The target is UPF0122 protein AN640_05395, from unclassified Candidatus Epulonipiscium.

Target sequence: MEKFIEITYLFDFYHSLLTQKQQDIIVKYYFEDLSLAEIGEILNISRQGVYDSVKKAEHKLFEHEQKLKLWHKFKKQNNLLNQLEELEIDNLAVKDLIHQLRSEL

Starting binder: SFEEIERRMEELRRQRREALREVMEALRKKPDIPPKERREVEKKLRKYQKALEKNIEYFREHGPKYVAPHLERQLKLSKRLLERLEA

Co-folded model of the target and the binder:
């Protein structure tokens, strides 16, 4: 899985634990696909300053994940549900339970 | 799948970059924009709006929960930019 998709999920779990500036930089870089130079022009800081800010925000997301492991747990649960579906159990109650579990992720 | 989520997000980012770069340049030139150039920029912005609408539905049910509300905000922004271009 690419670092890009990983950061977007970490942001989904932990964005409220970031400062507003950290949220803004992640949104601009990862969701809006702005270059470091473009962000620098918007924020009136150097390209290197933008890079440092992005890395600092990424580090904060990984720090929260190291403690809380919400992304790790989500991936494990999703993988287990995929394995259950691959068994093709012909039972309506089992299929319904798998559907319910996916909806709670 | 995570692959489908990644593909959709990458395509949206590409379309956003293409459309917004041209809209911002066109707004900087206003009122001196040639009508043909303005129509081309409007077309790209509307194409991006359609991609946003389709993917908002997808991301309400799939992928990171932050994505759909973010795309909704981008759609609102794109509508304001279109109004400025047409005004």
């Amino acid at each position: 899985m690419e670092k890009f998709i990983e950061i977007t999920y970490l942001f989904d779990f932990y964005h409220s634990l970031l400062t507003q500036k950290q949220q803004d930089i992640i949104v601009k870089y990862y969701f809006e696909d702005l270059s470091l130079a473009e962000i620098g022009e918007i924020l009136n800081i150097s390209r290197q300053g933008v890079y440092d800010s992005v890395k600092k925000a990424e580090h904060k997301l990984f720090e929260h994940e190291q403690k809380l492991k919400l992304w790790h747990k989500f991936k494990k649960q999703n993988n287990l549900l995929n394995q259950l579906e691959e068994l093709e159990i012909d039972n309506l109650a089992v299929k319904d339970l798998i559907h319910q579990l996916r909806s709670e992720l | 799948s995570f692959e489908e989520i990644e593909r959709r997000m990458e395509e949206l980012r590409r379309q956003r970059r293409e459309a917004l770069r041209e809209v911002m340049e066109a707004l900087r030139k206003k009122p001196d924009i040639p009508p043909k150039e303005r129509r081309e920029v409007e077309k790209k912005l509307r194409k991006y709006q359609k991609a946003l609408e389709k993917n908002i539905e997808y991301f309400r049910e799939h992928g990171p929960k932050y994505v759909a509300p973010h795309l909704e905000r981008q759609l609102k922004l794109s509508k304001r930019l279109l109004e400025r271009l047409e005004a």

All structures and binding outcomes here are computed predictions, not measurements.

## Design 1

What does F2L+E10L+M24R do in the binder's first helix? Phe2 rests against target Tyr9, Trp71 and Phe74, while Glu10 and Met24 make no lasting contact.

Predicted affinity rises sharply, and this design becomes the parent for further changes. Leu2 meets target Phe74 and Asn78, and Leu10 reaches Glu2 and Ile5. Arg24 forms a salt bridge with target Glu38 and hydrogen-bonds to the backbone of Glu32 and Asp33. A positive charge plausibly suits this acidic patch, though no single change can be credited.

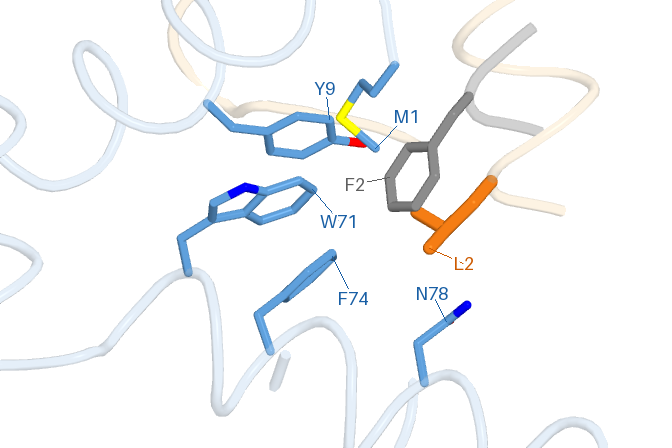
F2L, with the old side chain gray, the new one orange, and target residues including Tyr9, Trp71, Phe74 and Asn78 blue. Dashes in these pictures mark polar contacts in a single prediction; the text follows the consensus of the predictions, so the two can differ.

## Design 2

Binder Glu6 touches target Ile5, Arg13 contacts target Phe4 and pairs with Asp33, and Gln49 has no steady partner. How does E6I+R13Y+Q49I fare?

It is a poorer predicted binder than the parent. Ile6 and Tyr13 preserve the packing, but binder positions 13 and 17 both lose salt bridges to Asp33, which may explain the decline.

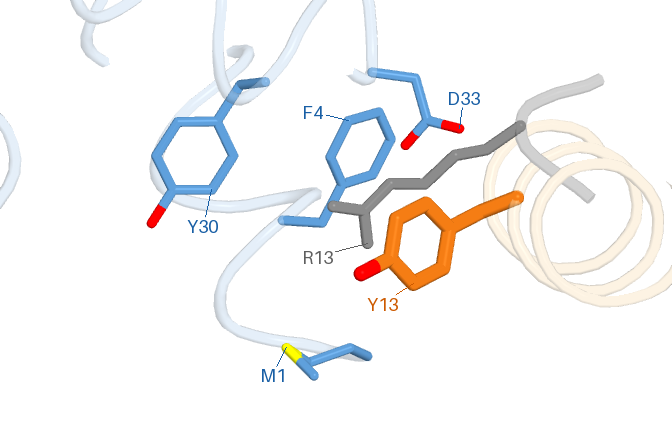
R13Y beside target Phe4, Tyr30 and Asp33.

## Design 3

Binder Arg16 bonds to the backbone of target Tyr30 and Phe31 and pairs with Asp33, while Arg24 pairs with target Glu38. What follows from R16M+R24F?

Computed binding goes down steeply. Met16 merely lies against Asp33, and Phe24 finds no stable contact. Nonpolar side chains seem ill suited to replacing these charge pairs.

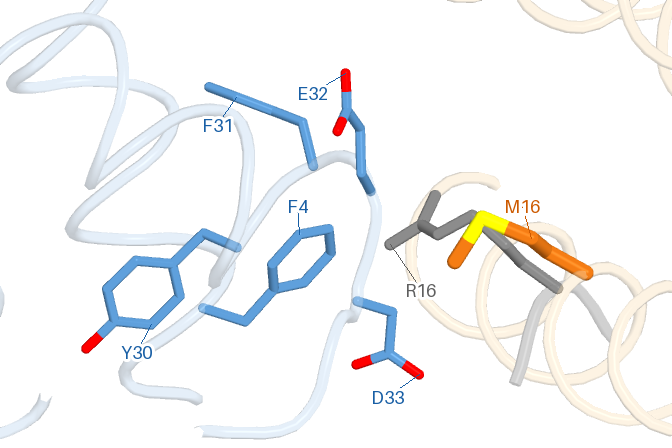
R16M with target Tyr30 through Asp33.

## Design 4

Leu77, in the binder's third helix, has no consistent target contact. What is the effect of L77R?

Predicted affinity falls. Arg77 gains a salt bridge to target Glu32, but binder Arg13 loses its bridge to Asp33, possibly an unfavorable trade.

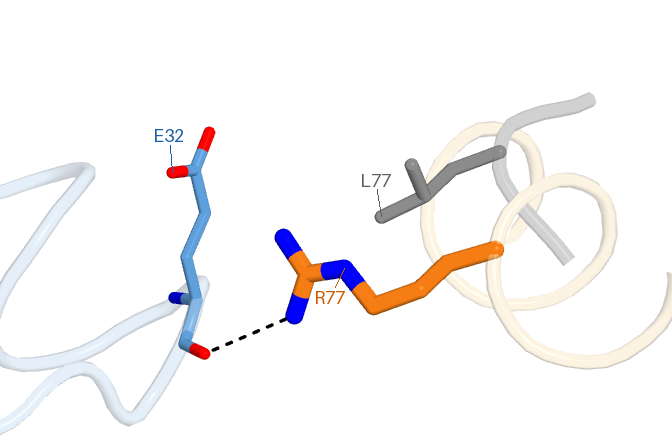
L77R next to target Glu32.

## Design 5

How does E6I+R13Y+Q74N compare with the parent? Binder Glu6 contacts target Ile5, Arg13 engages Phe4 and Asp33, and Gln74 grazes Phe31 and Glu32.

It is far inferior by the score and cannot be placed reliably on the target. Removing Arg13's charge may contribute, but there are no contacts to explain why the drop exceeds that of design 2.

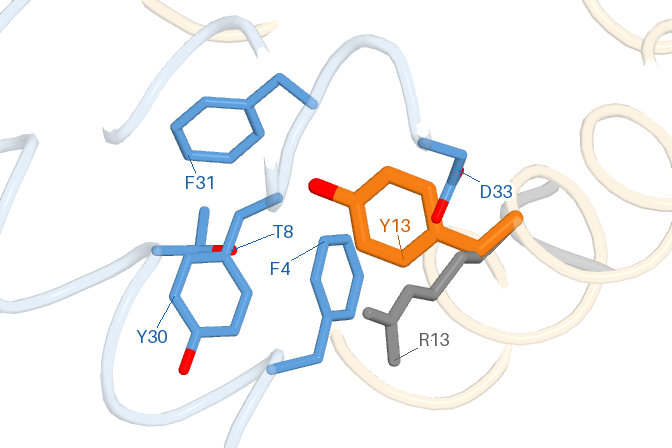
R13Y, overlaid on the parent's pose, near target Phe4, Tyr30 and Asp33.

## Design 6

What happens with E6F+R13P, which again replaces the binder residues facing target Ile5, Phe4 and Asp33?

The result is a much poorer predicted binder, with no dependable binding arrangement. Proline removes a charge and may distort the first helix, though its effect cannot be separated from that of Phe6.

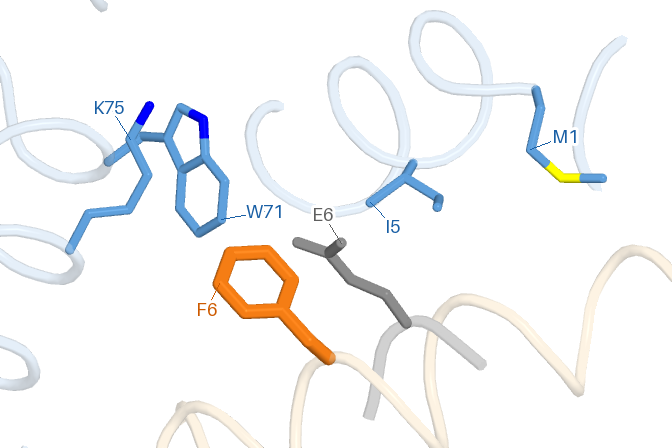
E6F near target Ile5, Trp71 and Lys75.

## Design 7

Binder Glu6 sits on target Ile5, and Arg13 and Arg16 both pair with target Asp33. Where does E6K+R13Q+R16Q lead?

Predicted affinity falls a long way. Lys6 still touches Ile5, Gln13 touches target Phe4, and Gln16 bonds to the backbone of target Phe31 and Glu32. Both salt bridges are gone, suggesting that neutral hydrogen bonding cannot stand in for charge here.

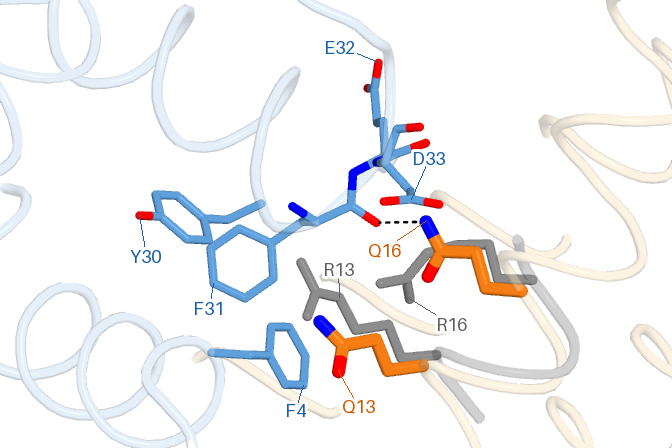
R16Q and R13Q with target Phe4 and Tyr30 through Asp33.

## Design 8

Binder Arg16 engages target Tyr30, Phe31 and Asp33, while loop residue Lys65 bonds through its backbone to target Asp12. What does R16Y+K65N do?

Computed binding goes down greatly, and the binder's placement becomes uncertain. Asparagine could in principle keep a backbone bond, so losing Arg16 is the likelier, though unproven, cause.

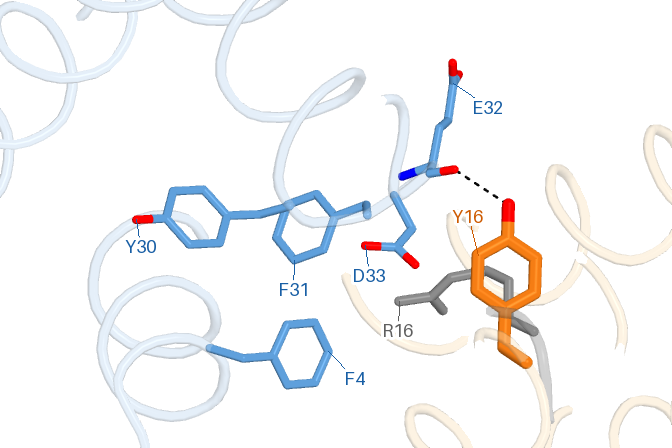
R16Y near target Tyr30, Phe31 and Asp33.

## Design 9

What about R16A+Y66K? Binder Arg16 pairs with target Asp33, and Tyr66, in the third helix, lies against target Phe11 and Phe31.

This design is inferior by the score. Ala16 scarcely reaches Asp33. Lys66 keeps a backbone bond to target Asp12 but leaves the two rings for Asp12 and His15. Lost charge pairing and lost nonpolar packing may both matter.

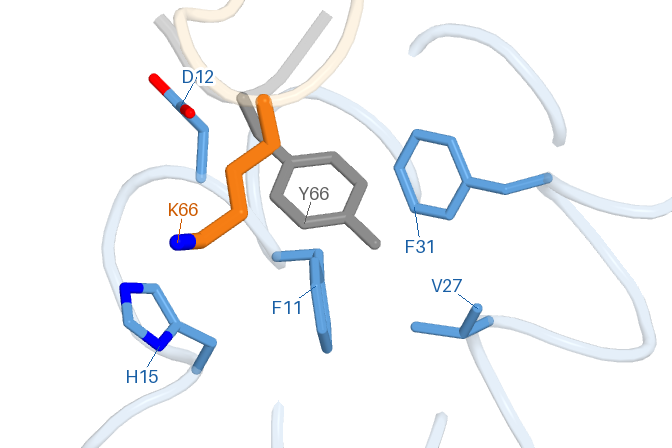
Y66K among target Phe11, Asp12, His15 and Phe31.

## Design 10

How does Y66I fare alone, replacing the binder ring that touches target Phe11 and Phe31?

It is a better predicted binder and becomes the parent. Ile66 retains both contacts and the backbone bond to target Asp12, and now also packs against Asp12. A compact, branched hydrophobic side chain may fit this surface more closely.

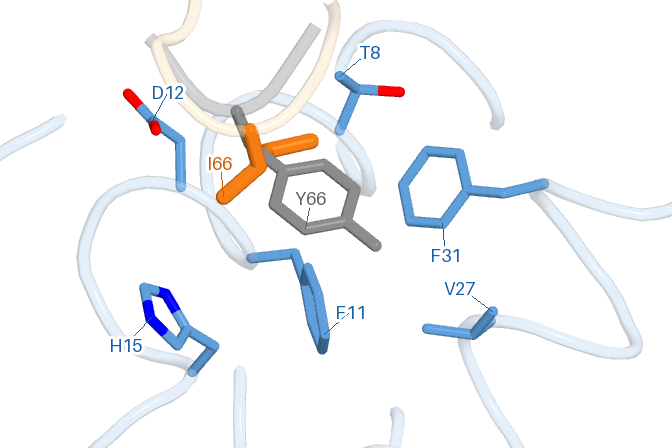
Y66I among target Phe11, Asp12 and Phe31.

## Design 11

Binder Arg13 contacts target Phe4 and Asp33, and Gln74 brushes target Phe31 and Glu32. What comes of R13K+Q74W?

Computed binding goes down. Lys13 keeps the packing and salt bridge, while Trp74 touches Glu32 and bonds to the Phe31 backbone, a bond that binder His70 loses. These contacts do not clearly explain the result.

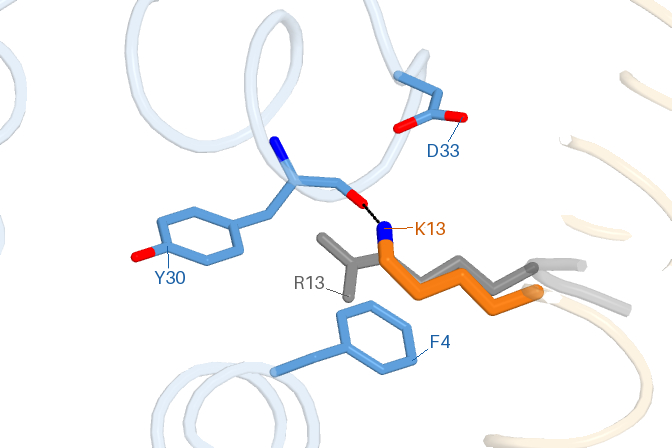
R13K beside target Phe4, Tyr30 and Asp33.

## Design 12

What does I5V+R13M do, given that binder Ile5 skims target Tyr9 and Arg13 meets target Phe4 and Asp33?

Predicted affinity falls sharply. Val5 still skims Tyr9 and Met13 still touches Phe4, but neither Met13 nor binder Arg16 forms a salt bridge with Asp33. Weaker charge pairing is the likely cost.

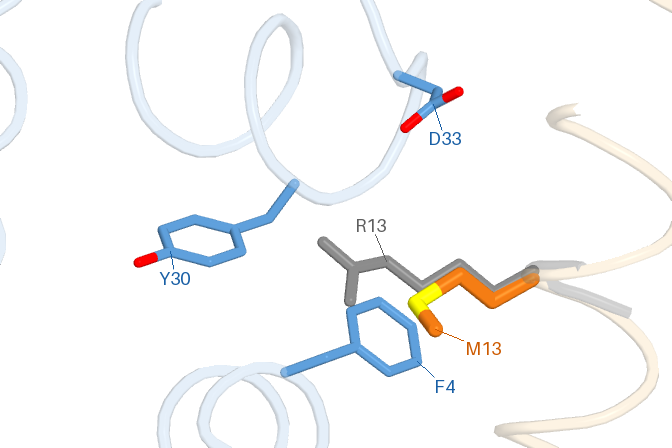
R13M with target Phe4, Tyr30 and Asp33.

## Design 13

Binder Arg16 and Arg24 pair with target Asp33 and Glu38 respectively, and Ile66 covers target Phe11, Asp12 and Phe31. How does R16L+R24K+I66V compare?

By the score, it is inferior to the parent. Lys24 preserves its salt bridge, but Leu16 only leans on Asp33, and the shorter Val66 misses Phe31. Either loss could be responsible.

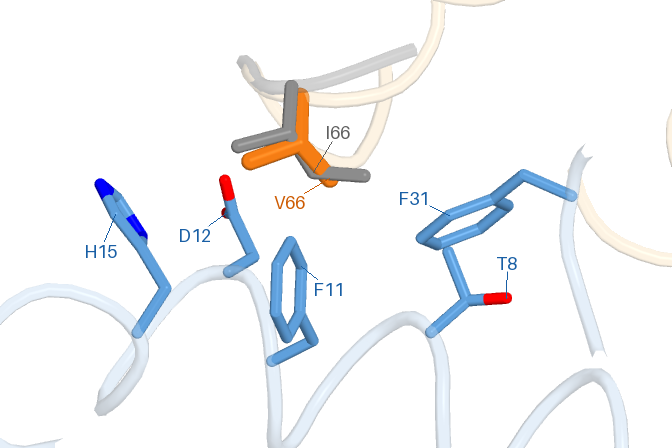
I66V near target Phe11, Asp12 and Phe31.

## Design 14

In the binder's third helix, Gln74 lightly touches target Phe31 and Glu32, and Leu81 has no regular partner. What results from Q74N+L81R?

Computed binding goes up, making this the parent. Asn74 hydrogen-bonds to the Phe31 backbone as binder Arg16 and His70 let go of it, and Arg81 just reaches target Leu34. Binder Arg13 and Leu20 gain packing against target Asp33. The fit around that loop may be closer, through either change or both.

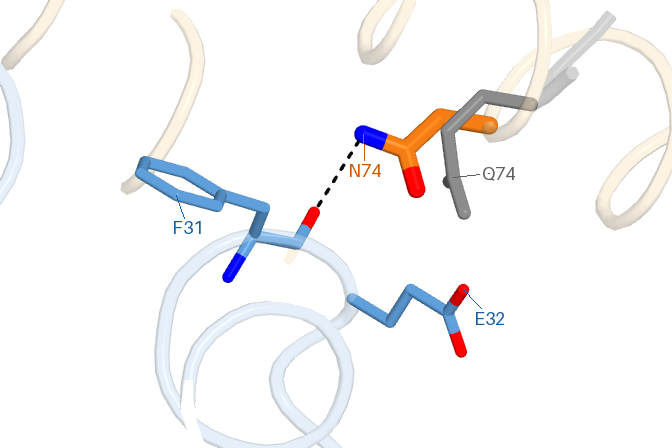
Q74N beside target Phe31 and Glu32.

## Design 15

Binder Leu10 rests on target Ile5. What does L10W do?

Predicted affinity falls. Trp10 contacts target Glu2 instead of Ile5, suggesting that the bulky ring cannot reproduce leucine's nonpolar fit.

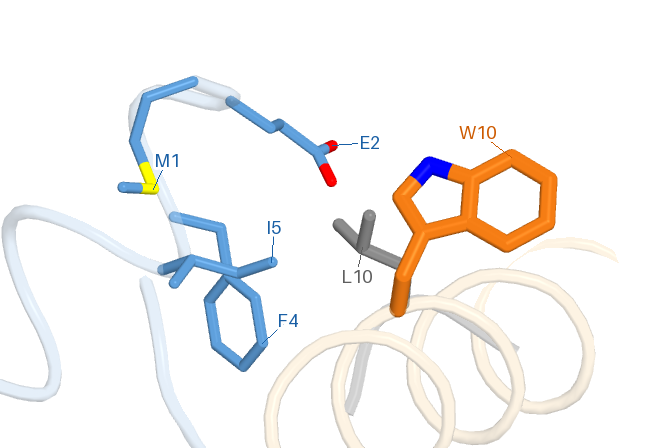
L10W near target Glu2 and Ile5.

## Design 16

Binder Leu20 lies against target Asp33. How does L20F fare?

It gives a poorer predicted binder. Phe20 only grazes target Glu32, and binder Arg13 loses both its packing and its salt bridge with Asp33. The larger ring probably disturbs the fit at this loop.

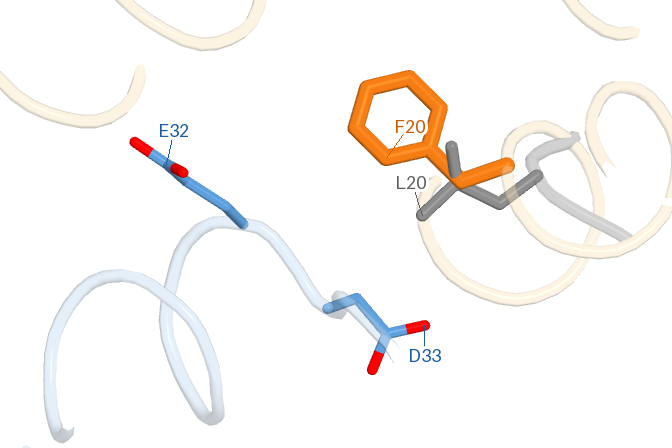
L20F beside target Glu32 and Asp33.

## Design 17

Binder Glu6 and Leu10 both touch target Ile5, and Asn74 bonds to the backbone of target Phe31. What follows from E6K+L10E+N74K?

Computed binding goes down steeply. Lys6 gains a salt bridge to target Glu2 and Lys74 keeps the backbone bond, but Glu10 leaves Ile5 for target Met1. Binder Arg13, Arg17 and Leu20 also stop packing against target Asp33. The lost packing may outweigh the new charge pair.

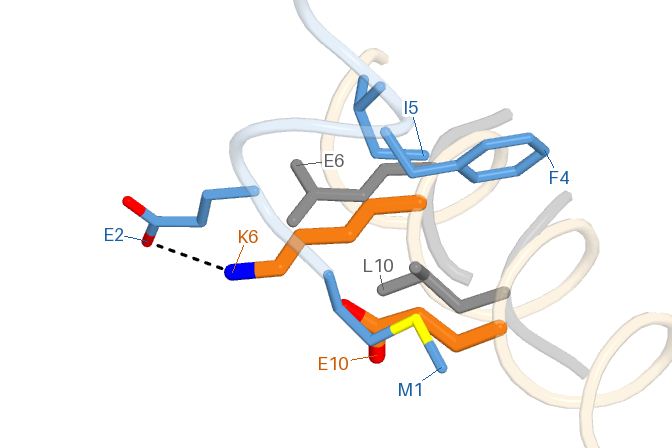
L10E and E6K with target Met1, Glu2 and Ile5.

## What the predictions favor

Design 14 is the best overall and a far better predicted binder than the start. It carries F2L+E10L+M24R+Y66I+Q74N+L81R.

Final binder: SLEEIERRMLELRRQRREALREVREALRKKPDIPPKERREVEKKLRKYQKALEKNIEYFREHGPKIVAPHLERNLKLSKRRLERLEA

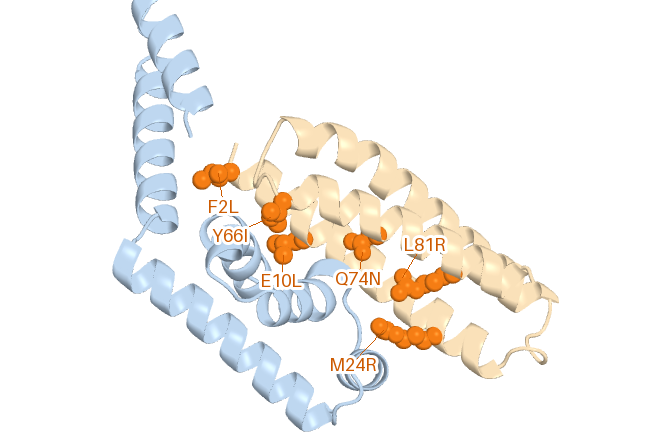
The final complex, with the target pale blue, the binder pale orange, and side chains that differ from the start as orange spheres.

The predictions favor positive charge along the binder's first helix, with Arg13, Arg16 and Arg17 around target Asp33 and Arg24 facing Glu38. From the third helix, Arg73 pairs with target Glu32, and the small, polar Asn74 bonds to the Phe31 backbone.

Elsewhere they favor moderately sized nonpolar side chains: binder Leu2 against target Phe74, Met9 and Leu10 against Ile5, Leu20 against Asp33, and Ile66 against Phe11 and Phe31. Binder Pro64 and His70 add packing, while the backbone at positions 65 and 66 holds target Asp12.

They disfavor Trp at binder position 10, Phe at 20 and Arg at 77. Every design replacing Arg13 or Arg16 also has lower predicted affinity, although each includes other changes. A new salt bridge appears to be a poor bargain when it costs existing contacts with target Asp33.